The target is a bacterial DUF427 domain-containing protein.

Target sequence: MWKYTGRERPSFAEEPGPGQESVWDYPRPPEVVACDSLVEVQLGAAMLVSTRQSQRVLETASPPTYYLPPDAVDWSLLVKTADRSFCEWKGAATYWALAYDSKKVPVAWSYEGPSERFASIDGFLSCYPGRIACFVDGERVQPQPGEFYGGWVTSTIAGPVKGGPGTGHW

Starting minibinder: MDEIDKEVFKLAKELSKYLKKGYITKEDAKKFIEELLENYKNYKAGKIEIVIVPNSDGGIHIFFFRKEKQ

This is the structural model for those sequences.
């Protein structure tokens, strides 16, 4: 089924330092884990989201994605786009752009009515850290490699992370 | 069969496998298949473009774009 499942780190996995977690220890099938870190998503001086009640989706080889409760989101700053995607685990995603962006470039996504395994993120928003400024406990989040991946890379994780050339099979 | 056709069938096959393993419910699988078929129909009609994003061995994310009026 899968080559990598989080049961054993591959030889090329980086050793996690103190306070780090290895993305190669994350499970397959993916798991959703509550997180009480301060998560902030900023738009210049405006705050799109500020919460300590996020959910992290953890999957082998990928940095976590942070899903943010809809009641913490300033939805007046967002509009739906025509984009859709399908994830074999979570289902169909809705995409969101900044309301005043004339090009309507997606900066975030959400799953409405996700599969039962992911019911705890129903309607939660996740953002592309390369397209909008995301922070975890004050640390600016770096984007996962690859245009379409939305994983949140912070100093607290050890890679290598999926998304670069030659990593599609991870 | 073109590359998009192959990937749509592959995704449908993966959903069936997940249903058999108990990773998704019957209700989830039905919903996902209906969504997939609708998007595939729109792709064949030229209404949307499809971008395929690999997830893992045997897994796929499919990224759908709608054609917008110029």
């Amino acid at each position: 089924m899968w080559k990598y499942t989080g049961r054993e780190r591959p030889s090329f996995a980086e050793e996690p330092g103190p306070g780090q977690e290895s993305v190669w220890d994350y499970p397959r099938p993916p798991e959703v884990v509550a997180c009480d870190s301060l998560v902030e998503v900023q738009l210049g001086a405006a705050m799109l989201v500020s919460t300590r009640q996020s959910q992290r989706v953890l999957e082998t080889a990928s940095p976590p994605t942070y899903y943010l409760p809809p009641d913490a989101v300033d939805w007046s700053l967002l509009v739906k786009t025509a984009d859709r995607s399908f994830c074999e685990w979570k289902g169909a995603a809705t995409y969101w752009a900044l309301a005043y962006d004339s090009k309507k470039v997606p900066v975030a996504w959400s799953y409405e009515g996700p599969s039962e395994r992911f019911a705890s993120i129903d309607g939660f928003l996740s953002c592309y850290p390369g397209r909008i400024a995301c922070f975890v406990d004050g640390e600016r989040v770096q984007p996962q490699p690859g245009e379409f991946y939305g994983g949140w890379v912070t100093s607290t994780i050890a890679g290598p992370v999926k998304g670069g050339p030659g990593t599609g099979h991870w | 069969m073109d590359e998009i056709d192959k990937e749509v069938f592959k995704l449908a096959k993966e959903l069936s496998k997940y249903l058999k393993k108990g990773y998704i419910t019957k209700e989830d699988a039905k919903k996902f298949i209906e969504e997939l078929l609708e998007n595939y129909k729109n792709y064949k009609a030229g209404k949307i473009e499809i971008v395929i994003v690999p997830n893992s061995d045997g897994g796929i994310h499919i990224f759908f774009f709608r054609k917008e009026k110029q």

The structures and binding effects described here may be plausible, but all are computed rather than measured.

What happens when the starting binder takes p.Thr25Ser, p.Asn39Tyr, p.Ile48Tyr and p.Asp57Asn?

Binder Thr25 rests against target Glu116, Asp57 grazes the target's N-terminus, and Asn39 and Ile48 have no steady partner. Predicted binding is stronger, so this variant becomes the reference, the design on which further swaps are made. In helix 2, Tyr39 lies against target Arg84 and Phe86. Loop residue Asn57 meets target Trp2, Tyr48 brushes target Ala82, and Ser25 loses its contact. Covering target Phe86 with an aromatic ring may help, though no swap is tested alone.

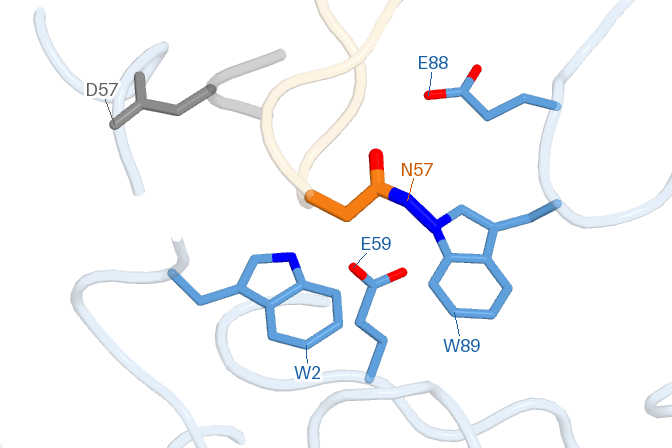
The p.Asp57Asn swap, with the old side chain in gray, the new in orange, and target Trp2, Glu59, Glu88 and Trp89 in blue. Throughout, dashed lines are the polar contacts of just the one model drawn; the text follows the consensus of the predictions, so the two can differ.

How do p.Tyr39Glu, p.Val51Met, p.Asn57Ile and p.Ile60Trp fare?

Binder Tyr39 covers target Arg84 and Phe86, Val51 meets target Phe148, Asn57 meets target Trp2, and Ile60 skims target Cys87. The calculation disfavors this variant. The binder shifts, Glu39 has no steady partner, and Ile57 settles against target Pro29, Pro30, Trp89 and Phe118. That nonpolar contact may not make up for losing the tyrosine ring.

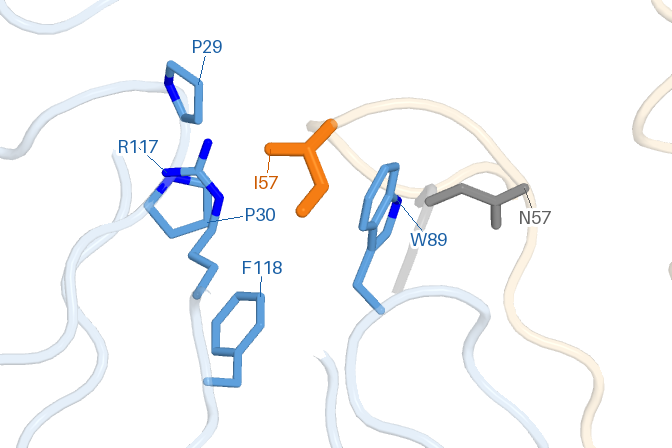
The p.Asn57Ile swap beside target Pro29, Pro30, Trp89 and Phe118.

What about p.Tyr48His, p.Asn57Asp and p.Ile62Tyr?

Binder Tyr48 brushes target Ala82, Asn57 touches target Trp2, and Ile62 in strand 2 pairs its backbone with target Phe86. Predicted affinity is lower. Tyr62 keeps the backbone hydrogen bond, but His48 loses contact and Asp57 only grazes the target. A neutral amide may suit target Trp2 better than a carboxylate does.

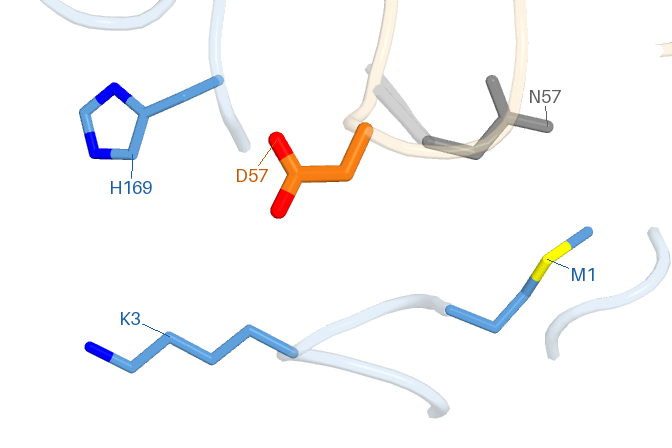
The p.Asn57Asp swap with target Met1, Lys3 and His169.

What follows from p.Leu36Val, p.Tyr48Asn, p.Asn57Phe and p.Ile62Leu?

Binder Leu36 and Ile62 engage target Phe86, while Tyr48 and Asn57 sit by target Ala82 and Trp2, respectively. Together the swaps are expected to hurt. Val36 still reaches its partner, but Leu62 loses the backbone bond, Asn48 disengages and Phe57 makes only glancing contact. Isoleucine, branched near the backbone, may hold the strand's shape better than leucine.

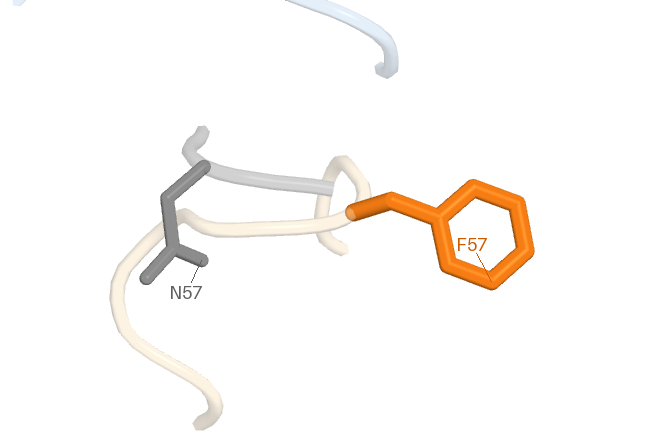
The binder's p.Asn57Phe swap, with no target residue near enough to draw.

How does the binder respond to p.Ser56Lys, p.His61Met, p.Phe63Asn and p.Phe65Asn?

Binder Ser56 lies near target Glu59, His61 hydrogen-bonds to target Ser85, and both phenylalanines press on target Phe148. Predicted binding weakens. In a shifted pose, Met61 touches target Ser85 without the hydrogen bond, and Lys56 and both asparagines merely skim the surface. Small polar side chains probably cannot replace the rings around target Phe148.

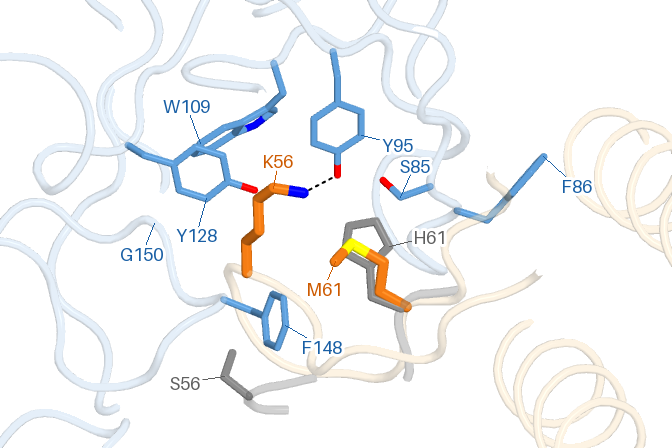
The p.Ser56Lys and p.His61Met swaps with target Ser85, Tyr95, Trp109 and Phe148.

What do p.Ser56Trp, p.Gly59Lys and p.Phe63Trp do?

Binder Ser56 and Gly59 lightly touch target Glu59 and Glu88, respectively, and Phe63 fits against target Ser85, Tyr95 and Phe148. The variant is strongly disfavored by the calculation. The binder moves, Trp56 meets target Gly168, Trp63 leaves the aromatic patch, and the salt bridge from binder Glu35 to target Arg84 breaks. The larger side chains may not fit the earlier arrangement.

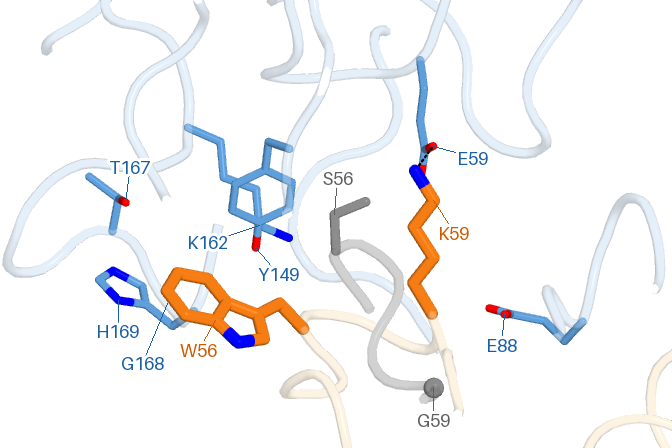
The p.Ser56Trp and p.Gly59Lys swaps with target Glu59, Glu88 and Gly168.

Where do p.Leu36Ala, p.Val53Leu, p.Asn55Asp and p.Phe65Ile lead?

Binder Leu36 leans on target Phe86, Val53 and Phe65 share target Phe148, and Asn55 grazes target Glu88. Predicted affinity is far lower. No reliable bound structure emerges, so new contacts cannot explain the result. Thinner nonpolar packing and an acid near target Glu88 are possible causes.

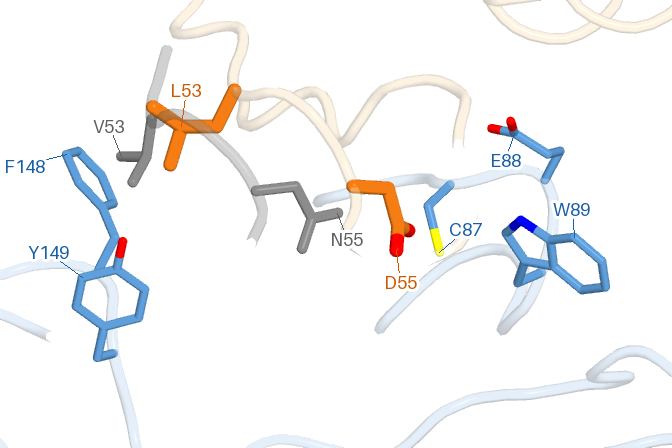
The p.Asn55Asp and p.Val53Leu swaps with target Glu88, Trp89, Phe148 and Tyr149.

What comes of p.Leu11Pro, p.Phe32Asp, p.Gly59Lys and p.Phe64Tyr?

Binder Leu11, Phe32 and Phe64 gather around target Phe86, while Gly59 skims target Glu88. This set is expected to hurt greatly. Tyr64 preserves its contacts and Lys59 reaches target Glu88, but Pro11 and Asp32 hardly engage. Proline probably distorts helix 1, and aspartate puts charge into a nonpolar cluster.

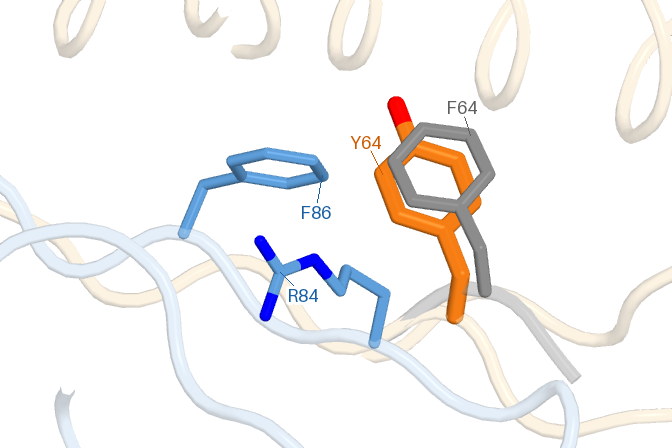
The p.Phe64Tyr swap beside target Arg84 and Phe86.

What is the effect of p.Glu35Ala, p.Pro54Asp, p.Ser56Val and p.Phe65Tyr?

Binder Glu35 pairs with target Arg84, Pro54 brushes target Tyr149, Ser56 grazes target Glu59, and Phe65 rests on target Asp83 and Phe148. Predicted binding is much weaker, and the binder cannot be placed with confidence. Alanine cannot form the salt bridge, which may contribute, but the cause is unresolved.

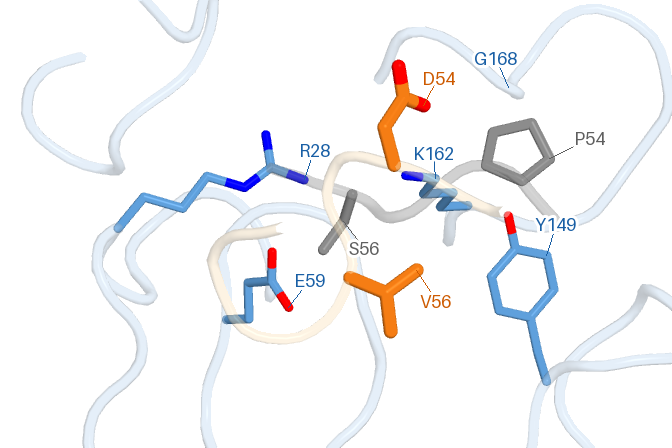
The p.Ser56Val and p.Pro54Asp swaps with target Arg28, Glu59 and Tyr149.

And if the swaps are p.Phe32Lys, p.Asn57Leu, p.Phe63Gly and p.Phe65Lys?

Binder Phe32 contacts target Phe86, Cys87 and Gly91, Asn57 contacts target Trp2, and Phe63 and Phe65 share target Phe148. The calculation heavily disfavors the combination and yields no dependable pose. Removing these rings probably strips away nonpolar surface, and glycine may also loosen strand 2.

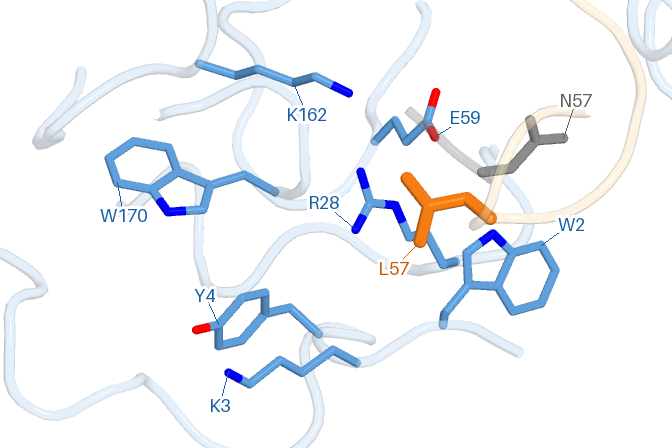
The p.Asn57Leu swap, laid onto the reference pose, with target Trp2, Lys3 and Arg28.

How do p.Tyr39Lys, p.Ser56Thr and p.Arg66His compare with the reference?

Binder Tyr39 spans target Arg84 and Phe86, Ser56 sits loosely by target Glu59, and Arg66 contacts target Ala82 and Asp83. Predicted affinity drops. The pose changes, with Thr56 hydrogen-bonding to target Trp2 and Glu59 and His66 retaining its partners, while Lys39 has no lasting contact. Losing the tyrosine's packing may outweigh the new bonds.

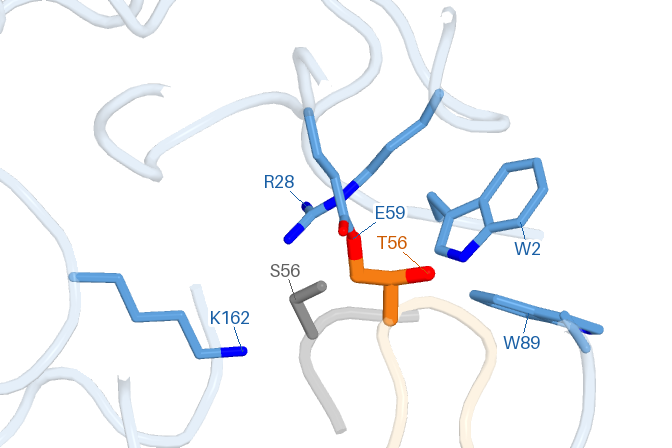
The p.Ser56Thr swap among target Trp2, Arg28, Glu59 and Trp89.

What results from p.Leu11Lys, p.Leu36Thr and p.Glu68Asp?

Both binder leucines lie against target Phe86, and Glu68 just reaches target Lys103. Binding is predicted to be far weaker, with no trustworthy placement of the binder. A plausible reason is that charged and polar side chains make a poor lining around the target's phenyl ring.

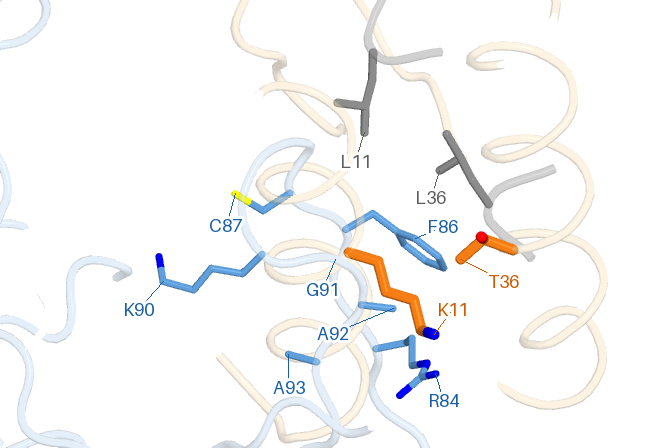
The p.Leu11Lys and p.Leu36Thr swaps, laid onto the reference pose, with target Arg84, Phe86 and Cys87.

What happens with p.Tyr18Gln, p.Lys30Glu, p.Lys31Arg and p.Arg66Ser?

Binder Tyr18 rests on target Glu88 and Trp89, Arg66 meets target Ala82 and Asp83, and neither lysine has a steady partner. The calculation strongly favors this variant, which becomes the reference. Arg31 hydrogen-bonds to the backbone of target Gly113, Gln18 stays on target Glu88, and Ser66 keeps the arginine's contacts, including its backbone bond. The reach of Arg31 may help, but these modest contact changes do not fully explain so large a gain.

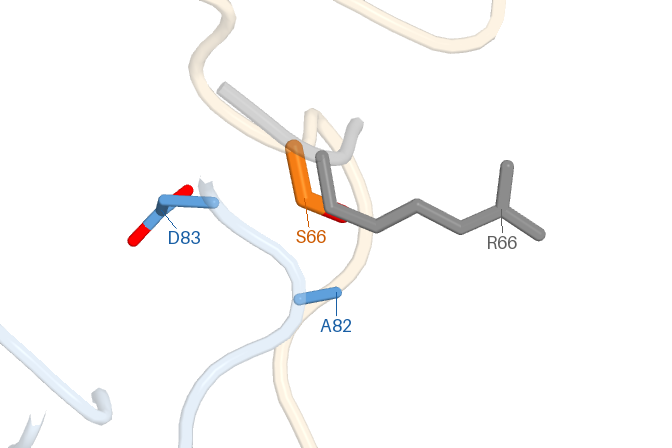
The p.Arg66Ser swap beside target Ala82 and Asp83.

What do p.Ile24Val, p.Glu35Asp, p.Tyr39Arg and p.Ile62Leu bring?

Binder Ile24 touches target Ser115, Glu35 and Tyr39 both engage target Arg84 and Phe86, and Ile62 bonds to the latter's backbone. Predicted affinity falls sharply. Leu62 keeps its backbone bond this time, so leucine need not break the pairing. Val24 loosens, Asp35 lacks the salt bridge, and Arg39 sits close to target Arg84. Trading attraction for repulsion there is a likely cost.

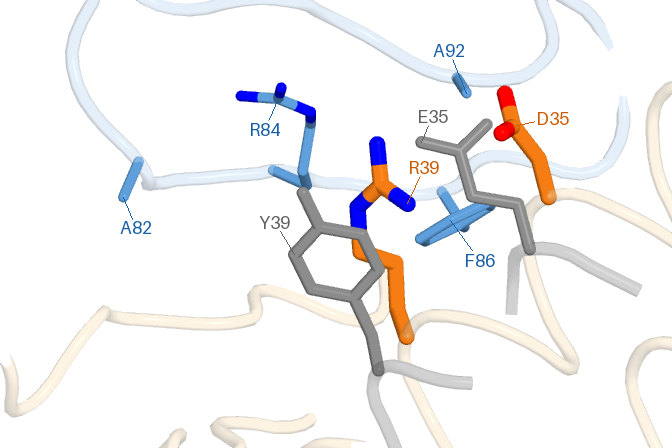
The p.Tyr39Arg and p.Glu35Asp swaps with target Arg84 and Phe86.

How does a variant with p.Leu11Arg, p.Gln18Asp and p.Phe32Tyr do?

Binder Leu11 lies along target Phe86, Cys87 and Glu88, Gln18 touches target Glu88, and Phe32 now meets target Gly91 and Pro114. These swaps are expected to hurt considerably. Arg11 and Tyr32 hydrogen-bond to the target backbone at Glu88 and Cys87, respectively, but Arg11 leaves target Phe86 and Asp18 only grazes target Glu88. Lost nonpolar contact and neighboring negative charges may outweigh the added bonds.

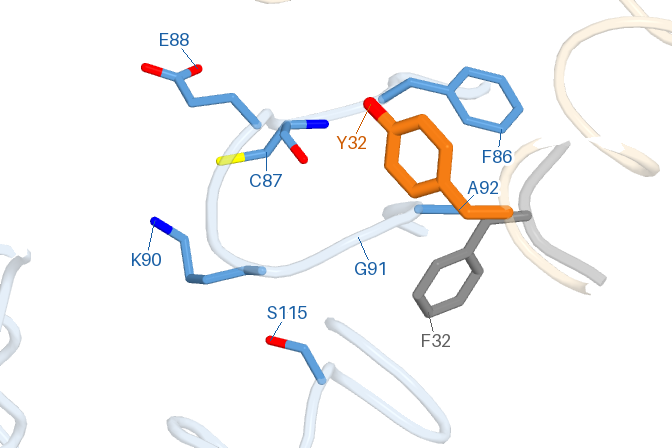
The p.Phe32Tyr swap with target Phe86, Cys87 and Gly91.

What changes with p.Arg31Asn, p.Glu35Asp, p.Phe64Tyr and p.Ser66Val?

Binder Arg31 bonds to target Gly113, and Glu35 bridges to target Arg84. The backbones of Phe64 and Ser66 bond to target Arg84 and Asp83, respectively. Predicted binding is much weaker. Asn31 and Asp35 lose those polar links, perhaps for lack of reach. Tyr64 now pairs with target Phe86 and Val66 with target Arg84, suggesting that the strand slips by two residues.

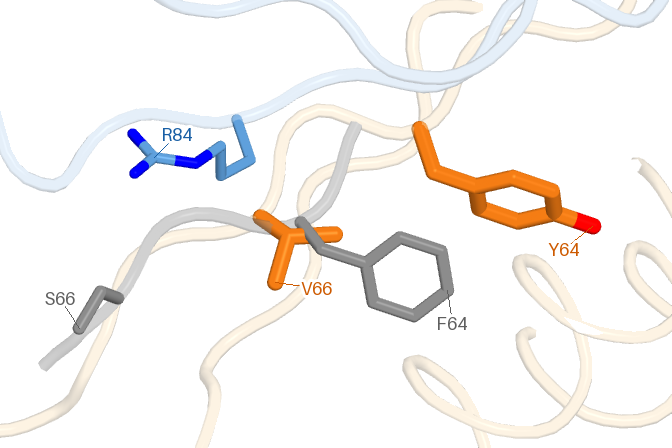
The p.Phe64Tyr and p.Ser66Val swaps beside target Arg84.

Where do p.Glu14Val, p.Tyr40His and p.His61Glu take the design?

Binder Glu14 lies against target Glu88, Tyr40 has no steady partner, and His61 bonds to target Ser85 while touching target Phe86 and Cys87. Predicted affinity is higher, and this variant becomes the reference. Val14 still meets target Glu88, Glu61 retains target Cys87, and His40 stays unengaged. Binder Gln18 gains a hydrogen bond to the backbone of target Glu88. Removing an acid beside that glutamate may ease repulsion, though the swaps' effects cannot be separated.

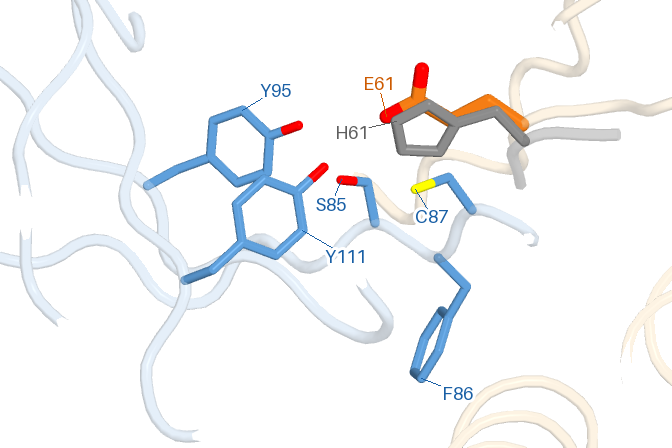
The p.His61Glu swap with target Ser85, Phe86 and Cys87.

What about p.Ile24His, p.Pro54Tyr, p.Ser56Trp and p.Asn57Leu?

Binder Ile24 touches target Ser115, Pro54 meets target Tyr149 and Gly168, Ser56 hydrogen-bonds to target Glu59 and Trp89, and Asn57 holds target Trp2. The calculation strongly disfavors the variant and finds no convincing bound arrangement. Bulky side chains may crowd the turn between the strands and disrupt its hydrogen bonds.

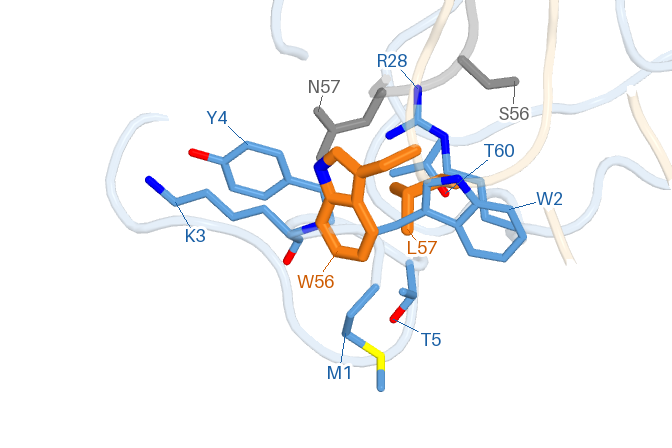
The p.Ser56Trp and p.Asn57Leu swaps, laid onto the reference pose, with target Trp2, Tyr4 and Arg28.

Which design comes out best overall?

It is the latest reference, with predicted binding far stronger than the start's and a confidently modelled interface. It carries p.Glu14Val, p.Tyr18Gln, p.Thr25Ser, p.Lys30Glu, p.Lys31Arg, p.Asn39Tyr, p.Tyr40His, p.Ile48Tyr, p.Asp57Asn, p.His61Glu and p.Arg66Ser.

Final sequence: MDEIDKEVFKLAKVLSKQLKKGYISKEDAERFIEELLEYHKNYKAGKYEIVIVPNSNGGIEIFFFSKEKQ

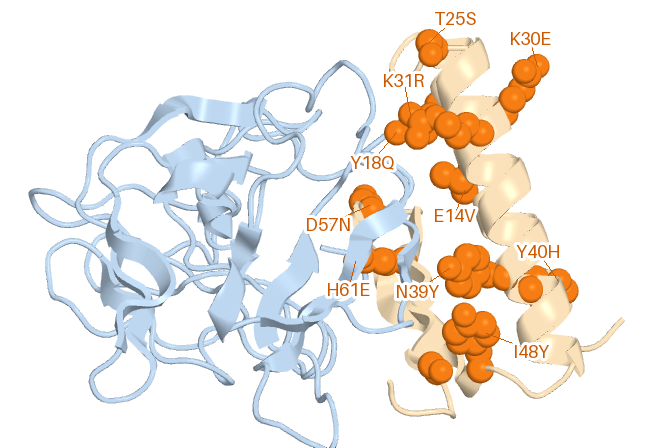
The final complex, with the target pale blue, the binder pale orange, and side chains that differ from the start as orange spheres.

What does this target want from a binder?

Because swaps always come in groups, each position's preference is an inference. The predictions favor a strand whose backbone pairs through binder Ile62 and Phe64 with target Phe86 and Arg84. They also favor nonpolar or aromatic side chains in two clusters: binder Leu11, Leu36, Tyr39 and Phe64 around target Phe86, with binder Phe32 nearby, and binder Val51, Val53, Phe63 and Phe65 around target Phe148.

Around these clusters, the predictions favor the long side chains of binder Glu35 and Arg31, which reach target Arg84 and the backbone of target Gly113. They prefer neutral residues at binder positions 14 and 18, beside target Glu88, and small polar ones at 56 and 57, beside target Glu59 and Trp2. They disfavor variants that put charge into either cluster, set like charges beside target Arg84 or Glu88, shorten binder Glu35, or add bulk to the turn, even when new hydrogen bonds appear.